# A nanobody on a manganese transport regulator: reading the interface one mutation at a time

A tyrosine in a loop near the end of the target, flanked by a serine and an isoleucine, gives this site its most distinctive surface: a broad aromatic ring with polar neighbors. The target is a manganese transport regulator from Bacillota, and the binder is a nanobody. Both the structures and the verdicts below come from computer prediction; nothing was measured at the bench.

Target sequence: MLNRAEQDYIKVIIVLEDKNTEEYLSNKELVKKFGHTPQTVNETIKKLVNKDLVEYVPYKGCKLTKEGREIGTRLIRIHRIWEYFLYEKLGYTWEQVHEEAEKLEHVTSFLLEERLYEYLGRPEQCPHGSYIPKLNDSSGTN

Starting nanobody: DVQLQESGGGLVQAGGSLRLSCAASGSISSFEFTGWWRQAPGKEREFVARIDKKGSTELADSVKGRFTISIDSAENTLALQMNRLKPEDTAVYYCFAGSLADYWGQGTQVTVSS

Predicted starting complex, target first:
């Protein structure tokens, strides 16, 4: 079972991997992003390694496993589905949707995610262009 | 770090043509989608065209038959060929690249005079 902090790490790692040309992310990058101590970052990464969600190589850093990438992809998908809903149906501004979606992504069941996605017409992108990733597709590729 | 830079914007008379380019610091073919969005003054940003990594394209109804989107893998650029331009096409055009993260360019102004 993943707690919110572990989910936030996975989500941050997948986004940083997408931006990074190197294969591994250093703990220094994670310390900078989260503002946590190096010890806290290391402890969280070790927990994720023990769960087979992160691969760690001494002196190089970490990267997500295939399973870790699947979890991270789902978190991004849920986040963007909520942003779509909040913007299109509830009148949130573009600037307001992110903070609310960050909270909702961690508590959204598979059933709620599926029903919300269907309700919205299975959008491929948000109105402002963000890709809404599909699950159990070619998503693990690089 | 991925960076996108648009070029090719400018002033053109109605009926004319313009070619926009978007250069990427990373491999452009690695994204799930790349494309173009535009924003006219006082309006929300709207979809123009996209191309996926398999080469499948989609264009907004308002530009079908006039605009063509393509990727030049050798130059690592995304292009938008805009023909038969109308004053309604006047906007800032943004290059977009997406996978799990979203990347946007800073935009290039296209102005179509009547």
């Amino acid at each position: 079972m993943l707690n919110r902090a572990e989910q936030d790490y996975i989500k941050v790692i997948i986004v940083l991997e997408d931006k990074n040309t190197e294969e591994y992310l250093s703990n220094k990058e994670l310390v900078k992003k989260f503002g946590h101590t190096p010890q806290t970052v290391n402890e969280t990464i070790k927990k994720l390694v023990n769960k087979d969600l992160v691969e760690y190589v001494p002196y190089k850093g970490c990267k997500l496993t295939k399973e870790g990438r699947e979890i991270g992809t789902r978190l991004i998908r849920i986040h963007r589905i909520w942003e779509y809903f909040l913007y299109e149906k509830l009148g949130y501004t573009w600037e307001q949707v992110h903070e609310e979606a960050e909270k909702l992504e961690h508590v959204t069941s598979f059933l709620l995610e599926e029903r919300l996605y269907e309700y919205l017409g299975r959008p491929e992108q948000c109105p402002h262009g963000s890709y809404i990733p599909k699950l159990n597709d070619s998503s693990g590729t690089n | 770090d991925v960076q996108l830079q648009e070029s090719g914007g400018g002033l053109v008379q109605a009926g004319g043509s313009l070619r926009l380019s978007c250069a990427a610091s990373g491999s452009i073919s690695s994204f799930e989608f790349t494309g173009w969005w535009r924003q006219a003054p006082g309006k929300e940003r709207e979809f123009v065209a996209r191309i996926d990594k398999k080469g499948s394209t989609e264009l907004a109804d308002s530009v079908k038959g006039r605009f063509t989107i393509s990727i030049d893998s050798a130059e690592n650029t995304l292009a938008l060929q805009m023909n038969r331009l109308k004053p309604e096409d006047t906007a800032v055009y943004y290059c977009f690249a997406g996978s799990l993260a979203d990347y946007w360019g800073q935009g290039t102004q296209v102005t179509v005079s009547s």

Residues are numbered sequentially along each chain, not by an antibody scheme. In the starting model, the nanobody's Glu32 and Phe33 (CDR1) lay against the target's Tyr131. Arg50 (CDR2) formed a salt bridge with target Glu124. In CDR3, Leu100 sat among target Ile14, Ile76 and Pro133, while Ser99 and Tyr103 hydrogen-bonded to target Asp18, and Asp102 to target Ser130. The starting design was the first running best.

1. The first mutant combined Glu32Ile, Ser99Trp and Asp102Gln. Glu32 had rested on the target's Tyr131, Ser99 had hydrogen-bonded to Asp18, and Asp102 had bonded to and packed on Ser130. The mutant was predicted to bind worse, and the starting design was kept. The model gave no trustworthy pose, so the new contacts are unknown. One plausible factor is size: tryptophan is far bulkier than the serine it replaced.

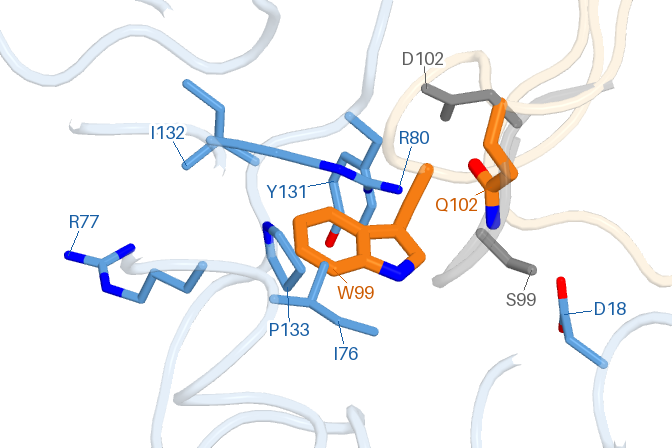
Ser99Trp and Asp102Gln laid onto the earlier pose, near target Asp18, Arg80 and Tyr131, with old side chains gray, new ones orange and target residues blue. In every panel, a dashed line is a polar contact in that particular model; the text counts only contacts that most of the models share.

2. The next mutant carried Asp102Pro and Tyr103Phe. Asp102 had bonded to the target's Ser130; Tyr103 had hydrogen-bonded to Asp18, both to its side chain and to its backbone, and had packed on Lys19. The predicted effect was negative, and the running best stood. No reliable pose came with it. Phenylalanine keeps the ring of tyrosine but lacks the hydroxyl, so the loss of hydrogen bonding to Asp18 may have contributed.

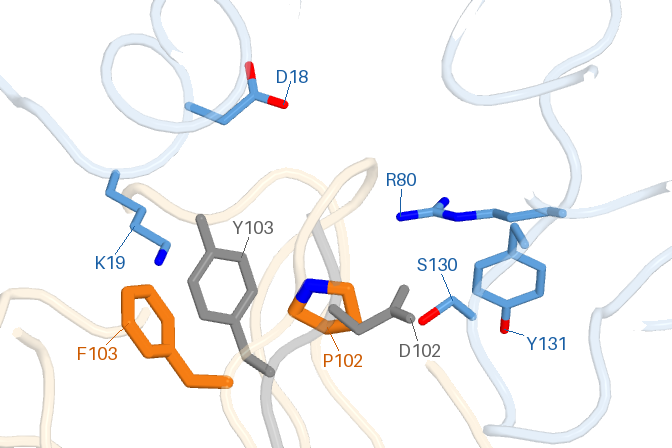
Asp102Pro and Tyr103Phe near target Asp18, Lys19, Ser130 and Tyr131.

3. Here the mutations were Phe33Tyr and Leu100Ser. Phe33 had packed on the target's Tyr131. Leu100 had filled a greasy spot between Ile14, Ile76 and Pro133, and its backbone had hydrogen-bonded to Arg80. This mutant came out behind in the prediction and was not carried forward. Its pose was too uncertain to read. Serine is smaller and more polar than leucine, which probably suits those hydrophobic neighbors less well.

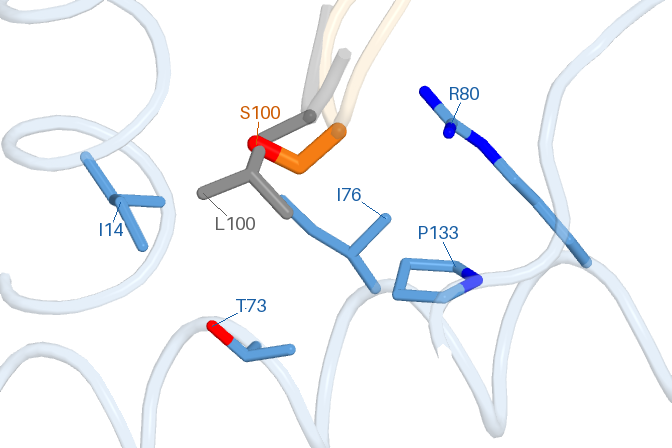
Leu100Ser laid onto the earlier pose, near target Ile14, Thr73, Ile76 and Pro133.

4. Phe96Glu and Ser99Arg were tried together. Phe96, in CDR3, had come only marginally close to the target's Gln125 and Gly129, whereas Ser99 had its hydrogen bond to Asp18. The mutant ranked worse, leaving the running best unchanged, and its interface could not be modelled with confidence. Arginine carries a charge opposite to that of Asp18, so attraction alone evidently did not rescue the pair; its much greater bulk may have been a burden.

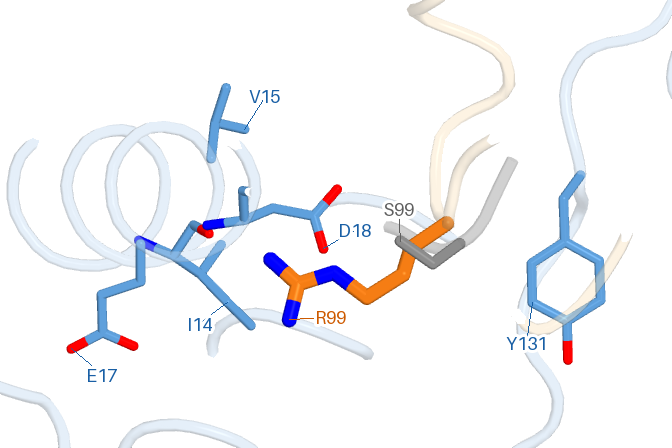
Ser99Arg laid onto the earlier pose, near target Ile14, Glu17, Asp18 and Tyr131.

5. This mutant joined Arg50Ser to Leu100Lys. Arg50 had made the salt bridge with the target's Glu124 and a hydrogen bond to Gln125; Leu100 had its hydrophobic setting of Ile14, Ile76 and Pro133. The modelled interaction got weaker, and the starting design remained the reference. No dependable contacts were available for either new residue. Serine has no charge with which to answer Glu124, a likely part of the cost.

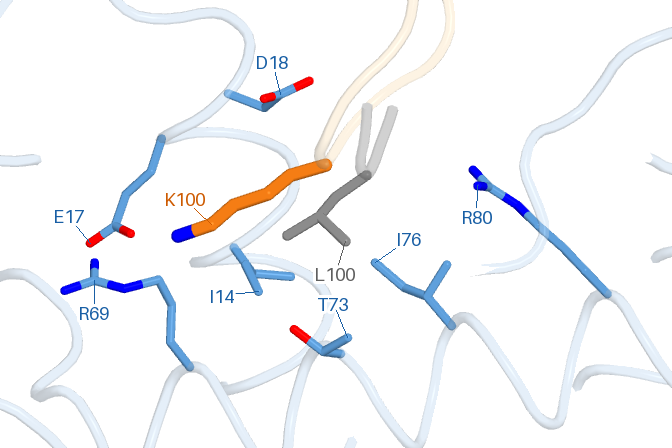
Leu100Lys laid onto the earlier pose, near target Ile14, Asp18, Ile76 and Arg80.

6. Two neighbors in CDR3 changed next: Gly98Ser and Ser99Ala. Gly98 had made no lasting contact with the target, while Ser99 had bonded to Asp18. The predicted effect was positive, and this mutant became the running best. Ser98 now packed on the target's Ser130 and hydrogen-bonded to the backbone of Tyr131. Ala99 had no side-chain bond to offer Asp18, but its backbone bonded to Arg80. The new polar contact from Ser98 may account for the gain, though the two mutations were not separated.

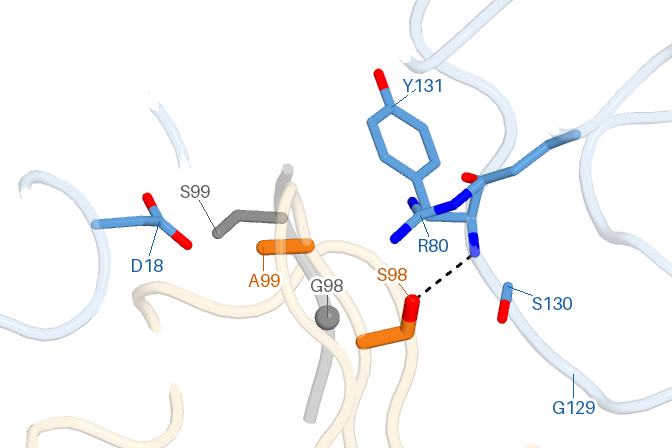
Gly98Ser and Ser99Ala near target Asp18, Arg80, Ser130 and Tyr131.

7. Arg50Leu and Leu100Pro were then added to the running best. In that design Arg50 hydrogen-bonded to and packed on the target's Gln125, and Leu100 packed on Ile14, Asp18, Ile76 and Pro133, with a backbone hydrogen bond to Arg80. The mutant ranked worse and was set aside. The whole nanobody had moved to a different pose: Leu50 packed on target Lys28, Val31 and Pro38, and Pro100 only grazed Gln39. Leucine cannot replace arginine's polar contacts, which may have helped loosen the original arrangement.

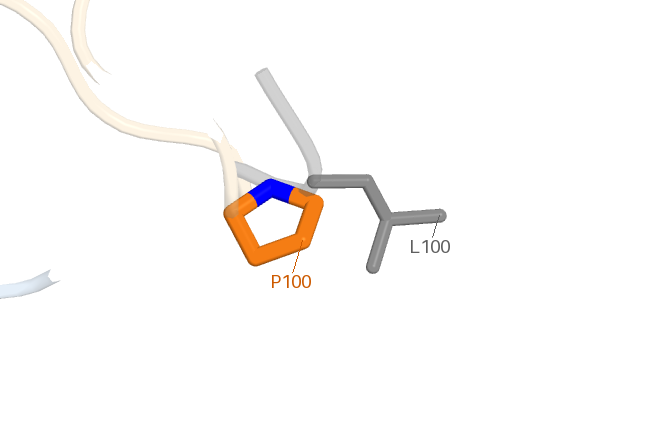
Leu100Pro with the old binder laid onto the new pose, where no target residue is close enough to be drawn.

8. The mutations were Glu32Thr and Ser98Gln. Glu32 had packed on the target's Tyr131, and Ser98 had packed on Ser130 while bonding to the backbone of Tyr131. Predicted binding was far worse, so the running best held. The model did not settle on a usable pose. Glutamine is polar like serine but considerably longer, so a tight fit at position 98 is one possible explanation.

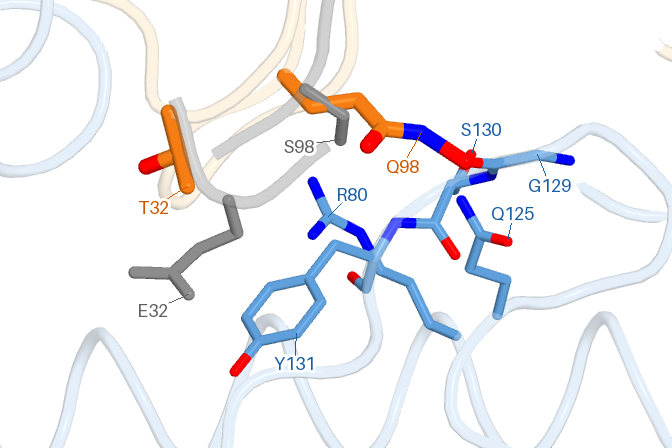
Glu32Thr and Ser98Gln near target Gln125, Gly129, Ser130 and Tyr131.

9. Three CDR3 mutations came together: Phe96Arg, Ser98Phe and Leu100Tyr. Phe96 had packed on the target's Gly129 and Ser130, Ser98 had held its contacts with Ser130 and Tyr131, and Leu100 had sat among Ile14, Asp18, Ile76 and Pro133. This mutant fell far behind in the prediction and was dropped. With no confident model of its interface, the damage cannot be assigned. Phenylalanine at 98 cannot form serine's side-chain hydrogen bond, which is at least one expected loss.

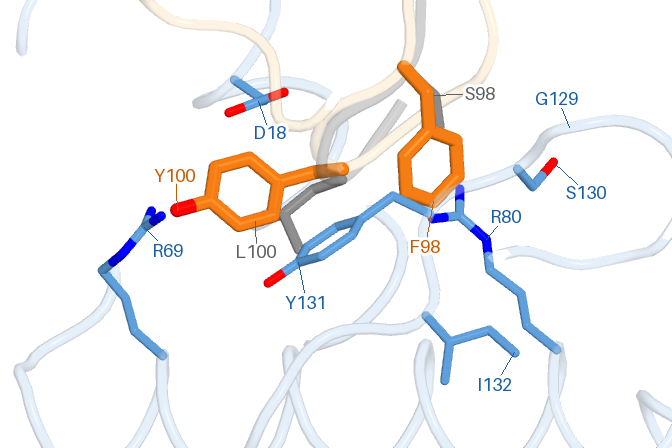
Ser98Phe and Leu100Tyr laid onto the earlier pose, near target Asp18, Arg80, Ser130 and Tyr131.

10. Ala99Ser and Ala101Asn followed, the first restoring the original serine. Ala99 had bonded through its backbone to the target's Arg80; Ala101 had bonded through its backbone to Asp18 and packed on Lys19. The mutant came out ahead and became the running best. Ser99 kept the Arg80 bond and regained one to Asp18. Asn101 packed on Val15 and Asp18 and kept its backbone bond to Asp18, while Trp37 lost its packing on Pro127. The added polar contact with Asp18 is a reasonable explanation, but neither mutation was tested alone.

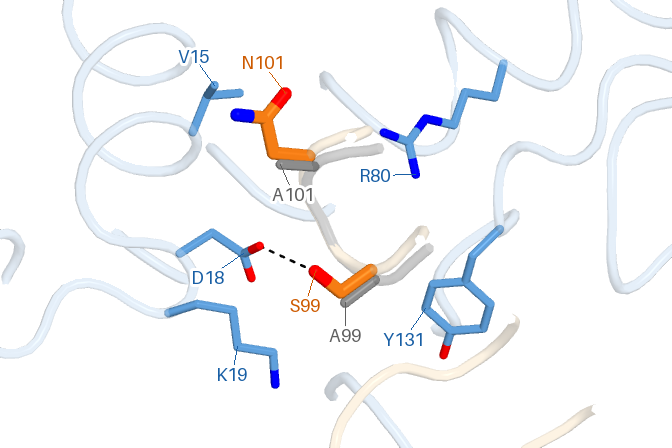
Ala99Ser and Ala101Asn near target Val15, Asp18, Lys19 and Arg80.

11. Glu32Met, Arg50Asn and Ser99Glu were combined. Glu32 had rested on the target's Tyr131, Arg50 had bonded to and packed on Gln125, and Ser99 had bonded to Asp18 and, through its backbone, to Arg80. The predicted effect was strongly negative, and nothing was carried forward. The new contacts could not be resolved. Glutamate at 99 would bring a negative charge toward the negative Asp18, a likely source of repulsion.

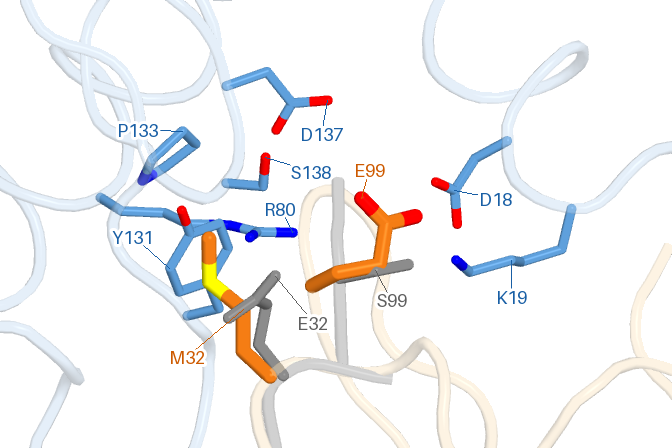
Glu32Met and Ser99Glu laid onto the earlier pose, near target Asp18, Lys19, Arg80 and Tyr131.

12. Both mutations in this mutant lay in CDR1: Ser30Tyr and Glu32Ala. Ser30 had hydrogen-bonded to the target's Lys19 through both side chain and backbone; Glu32 had packed on Tyr131. The mutant was predicted to bind worse, and the running best survived. Ala32 still packed on Tyr131, but Tyr30 held no lasting contact. The lost bonds to Lys19 are therefore the more visible suspect, although the pair was not separated.

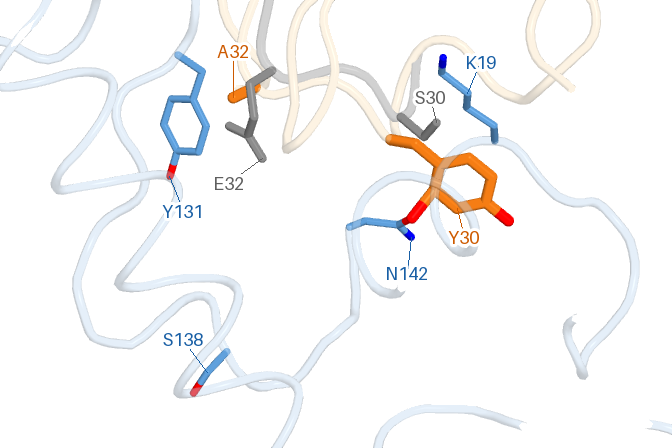
Ser30Tyr and Glu32Ala near target Lys19, Tyr131, Ser138 and Asn142.

13. Phe33Asp was paired with Tyr103Arg. Phe33 had packed on the target's Glu124, Gln125 and Tyr131, and Tyr103 had bonded to Asp18 and packed on Lys19. The mutant ranked far worse and was discarded. Its modelled pose was not dependable. Each mutation would place a charge near a like one, aspartate by Glu124 and arginine by Lys19, so repulsion is a sensible inference.

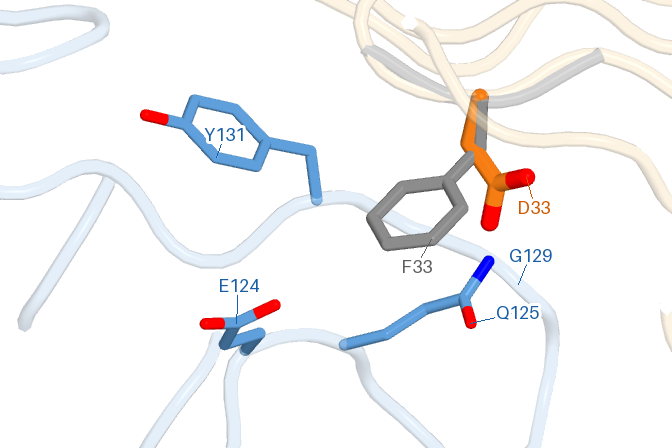
Phe33Asp laid onto the earlier pose, near target Glu124, Gln125, Gly129 and Tyr131.

14. This mutant held Glu32Gln, Phe33Leu and Glu58Lys. Glu32 had packed on the target's Tyr131, Phe33 on Glu124, Gln125 and Tyr131, and Glu58, in CDR2, had touched nothing steadily. The modelled interaction got stronger, and all three mutations were carried forward in a new running best. Gln32 still packed on Tyr131, Leu33 kept Gln125 and Tyr131, and Lys58 made no steady contact. Elsewhere, Asp102 lost a salt bridge with target Arg80, and Asp52 came near the like-charged Glu124. These contacts do not explain the improvement.

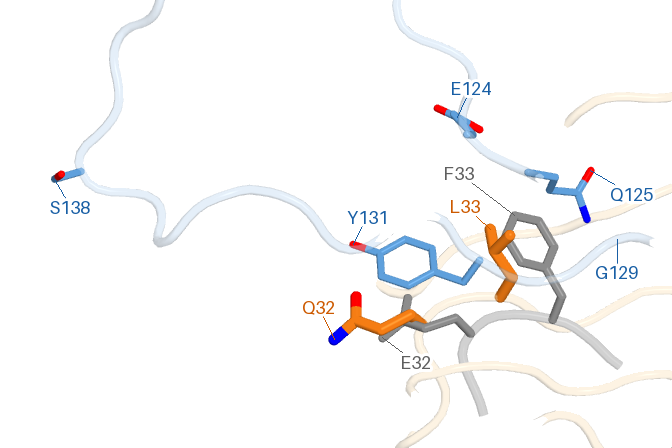
Glu32Gln and Phe33Leu near target Glu124, Gln125, Gly129 and Tyr131.

15. Phe96Ala and Ser98Leu were introduced together. Phe96 had packed on the target's Gly129; Ser98 had packed on Ser130 and Tyr131 and bonded to the backbone of Tyr131. Predicted binding dropped sharply, and the running best was retained. No pose was firm enough to interpret. Leucine cannot supply the hydrogen bond that serine had made, a probable part of the loss.

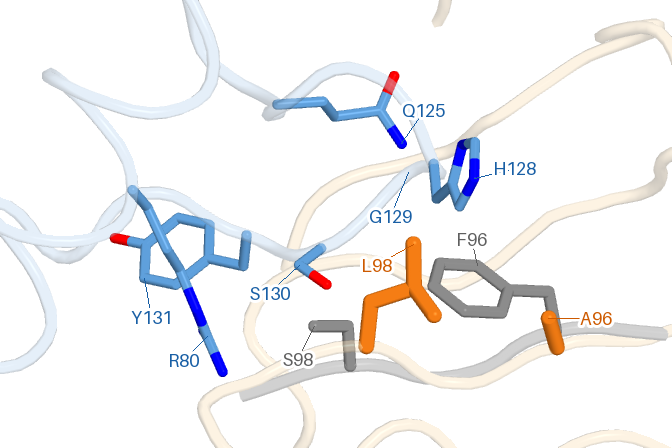
Phe96Ala and Ser98Leu laid onto the earlier pose, near target Gln125, Gly129, Ser130 and Tyr131.

16. Gln32Ala and Leu100Lys made up this mutant. Gln32 had packed on the target's Tyr131, and Leu100 on Ile14, Asp18 and Ile76, with its backbone bonded to Arg80. It came out far behind and was not kept, again without a readable interface. Lysine's charge is poorly suited to the hydrophobic Ile14 and Ile76, even with the acidic Asp18 nearby.

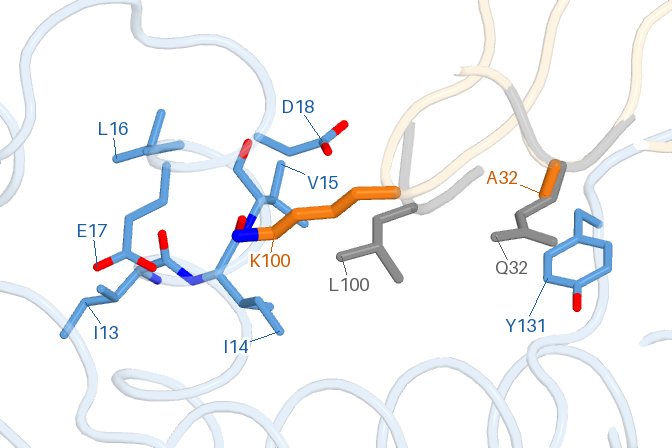
Gln32Ala and Leu100Lys laid onto the earlier pose, near target Ile14, Val15, Asp18 and Tyr131.

17. Gln32Glu restored the original residue at 32, alongside Asn101Ser. Gln32 had packed on the target's Tyr131; Asn101 had bonded to Asp18 and to the backbone of Val15, and had packed on Lys19. The mutant was predicted to bind far worse, so the running best stayed. The pose had shifted: Glu32 only skimmed Tyr131, and Ser101 merely packed on Val15. Val2, Ser30 and Phe31 gained contacts with Lys19, but Arg50 lost its salt bridge with Glu124. Serine is shorter than asparagine, which may explain the missing bonds at 101.

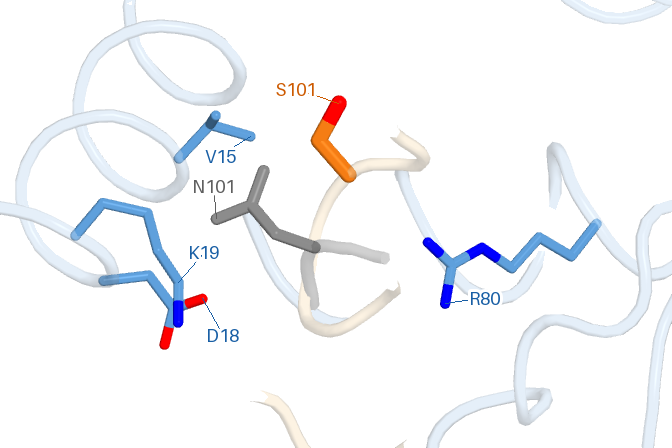
Asn101Ser near target Val15, Asp18, Lys19 and Arg80.

The overall best was the mutant from paragraph 14. It ranked far better than the starting design, with a moderately confident predicted interface.

Final nanobody: DVQLQESGGGLVQAGGSLRLSCAASGSISSFQLTGWWRQAPGKEREFVARIDKKGSTKLADSVKGRFTISIDSAENTLALQMNRLKPEDTAVYYCFASSLNDYWGQGTQVTVSS

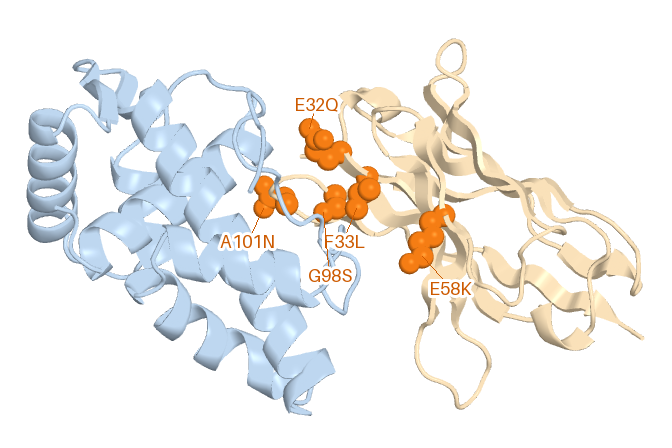
The whole final complex, with the target pale blue, the binder pale orange and the side chains that differ from the start shown as orange spheres.

What does this target want from a binder? Every mutant changed at least two residues, so these lessons are what the predictions favor, not proven single effects. Around the target's Tyr131, they favor Gln32 and Leu33 in CDR1, with serine at 98 to bond to the tyrosine's backbone; larger residues at 98 appeared only in mutants that lost ground. Arg50 suits acidic Glu124 and polar Gln125, and none of its uncharged replacements accompanied a gain.

At the helices, position 100 favors leucine beside Ile14 and Ile76: serine, lysine, proline and tyrosine all came in losing combinations. Position 99 favors something small, since alanine and serine both appeared in improved designs, while tryptophan, arginine and glutamate did not. Asparagine at 101 offers polar contacts to Asp18 and Val15. Asp102, bonded to Ser130, and Tyr103 are best left alone on present evidence, as is Phe96 beside Gly129. The main things to avoid are bulk at 98 and 99, charge at 100, and new negative charge facing Asp18 or Glu124.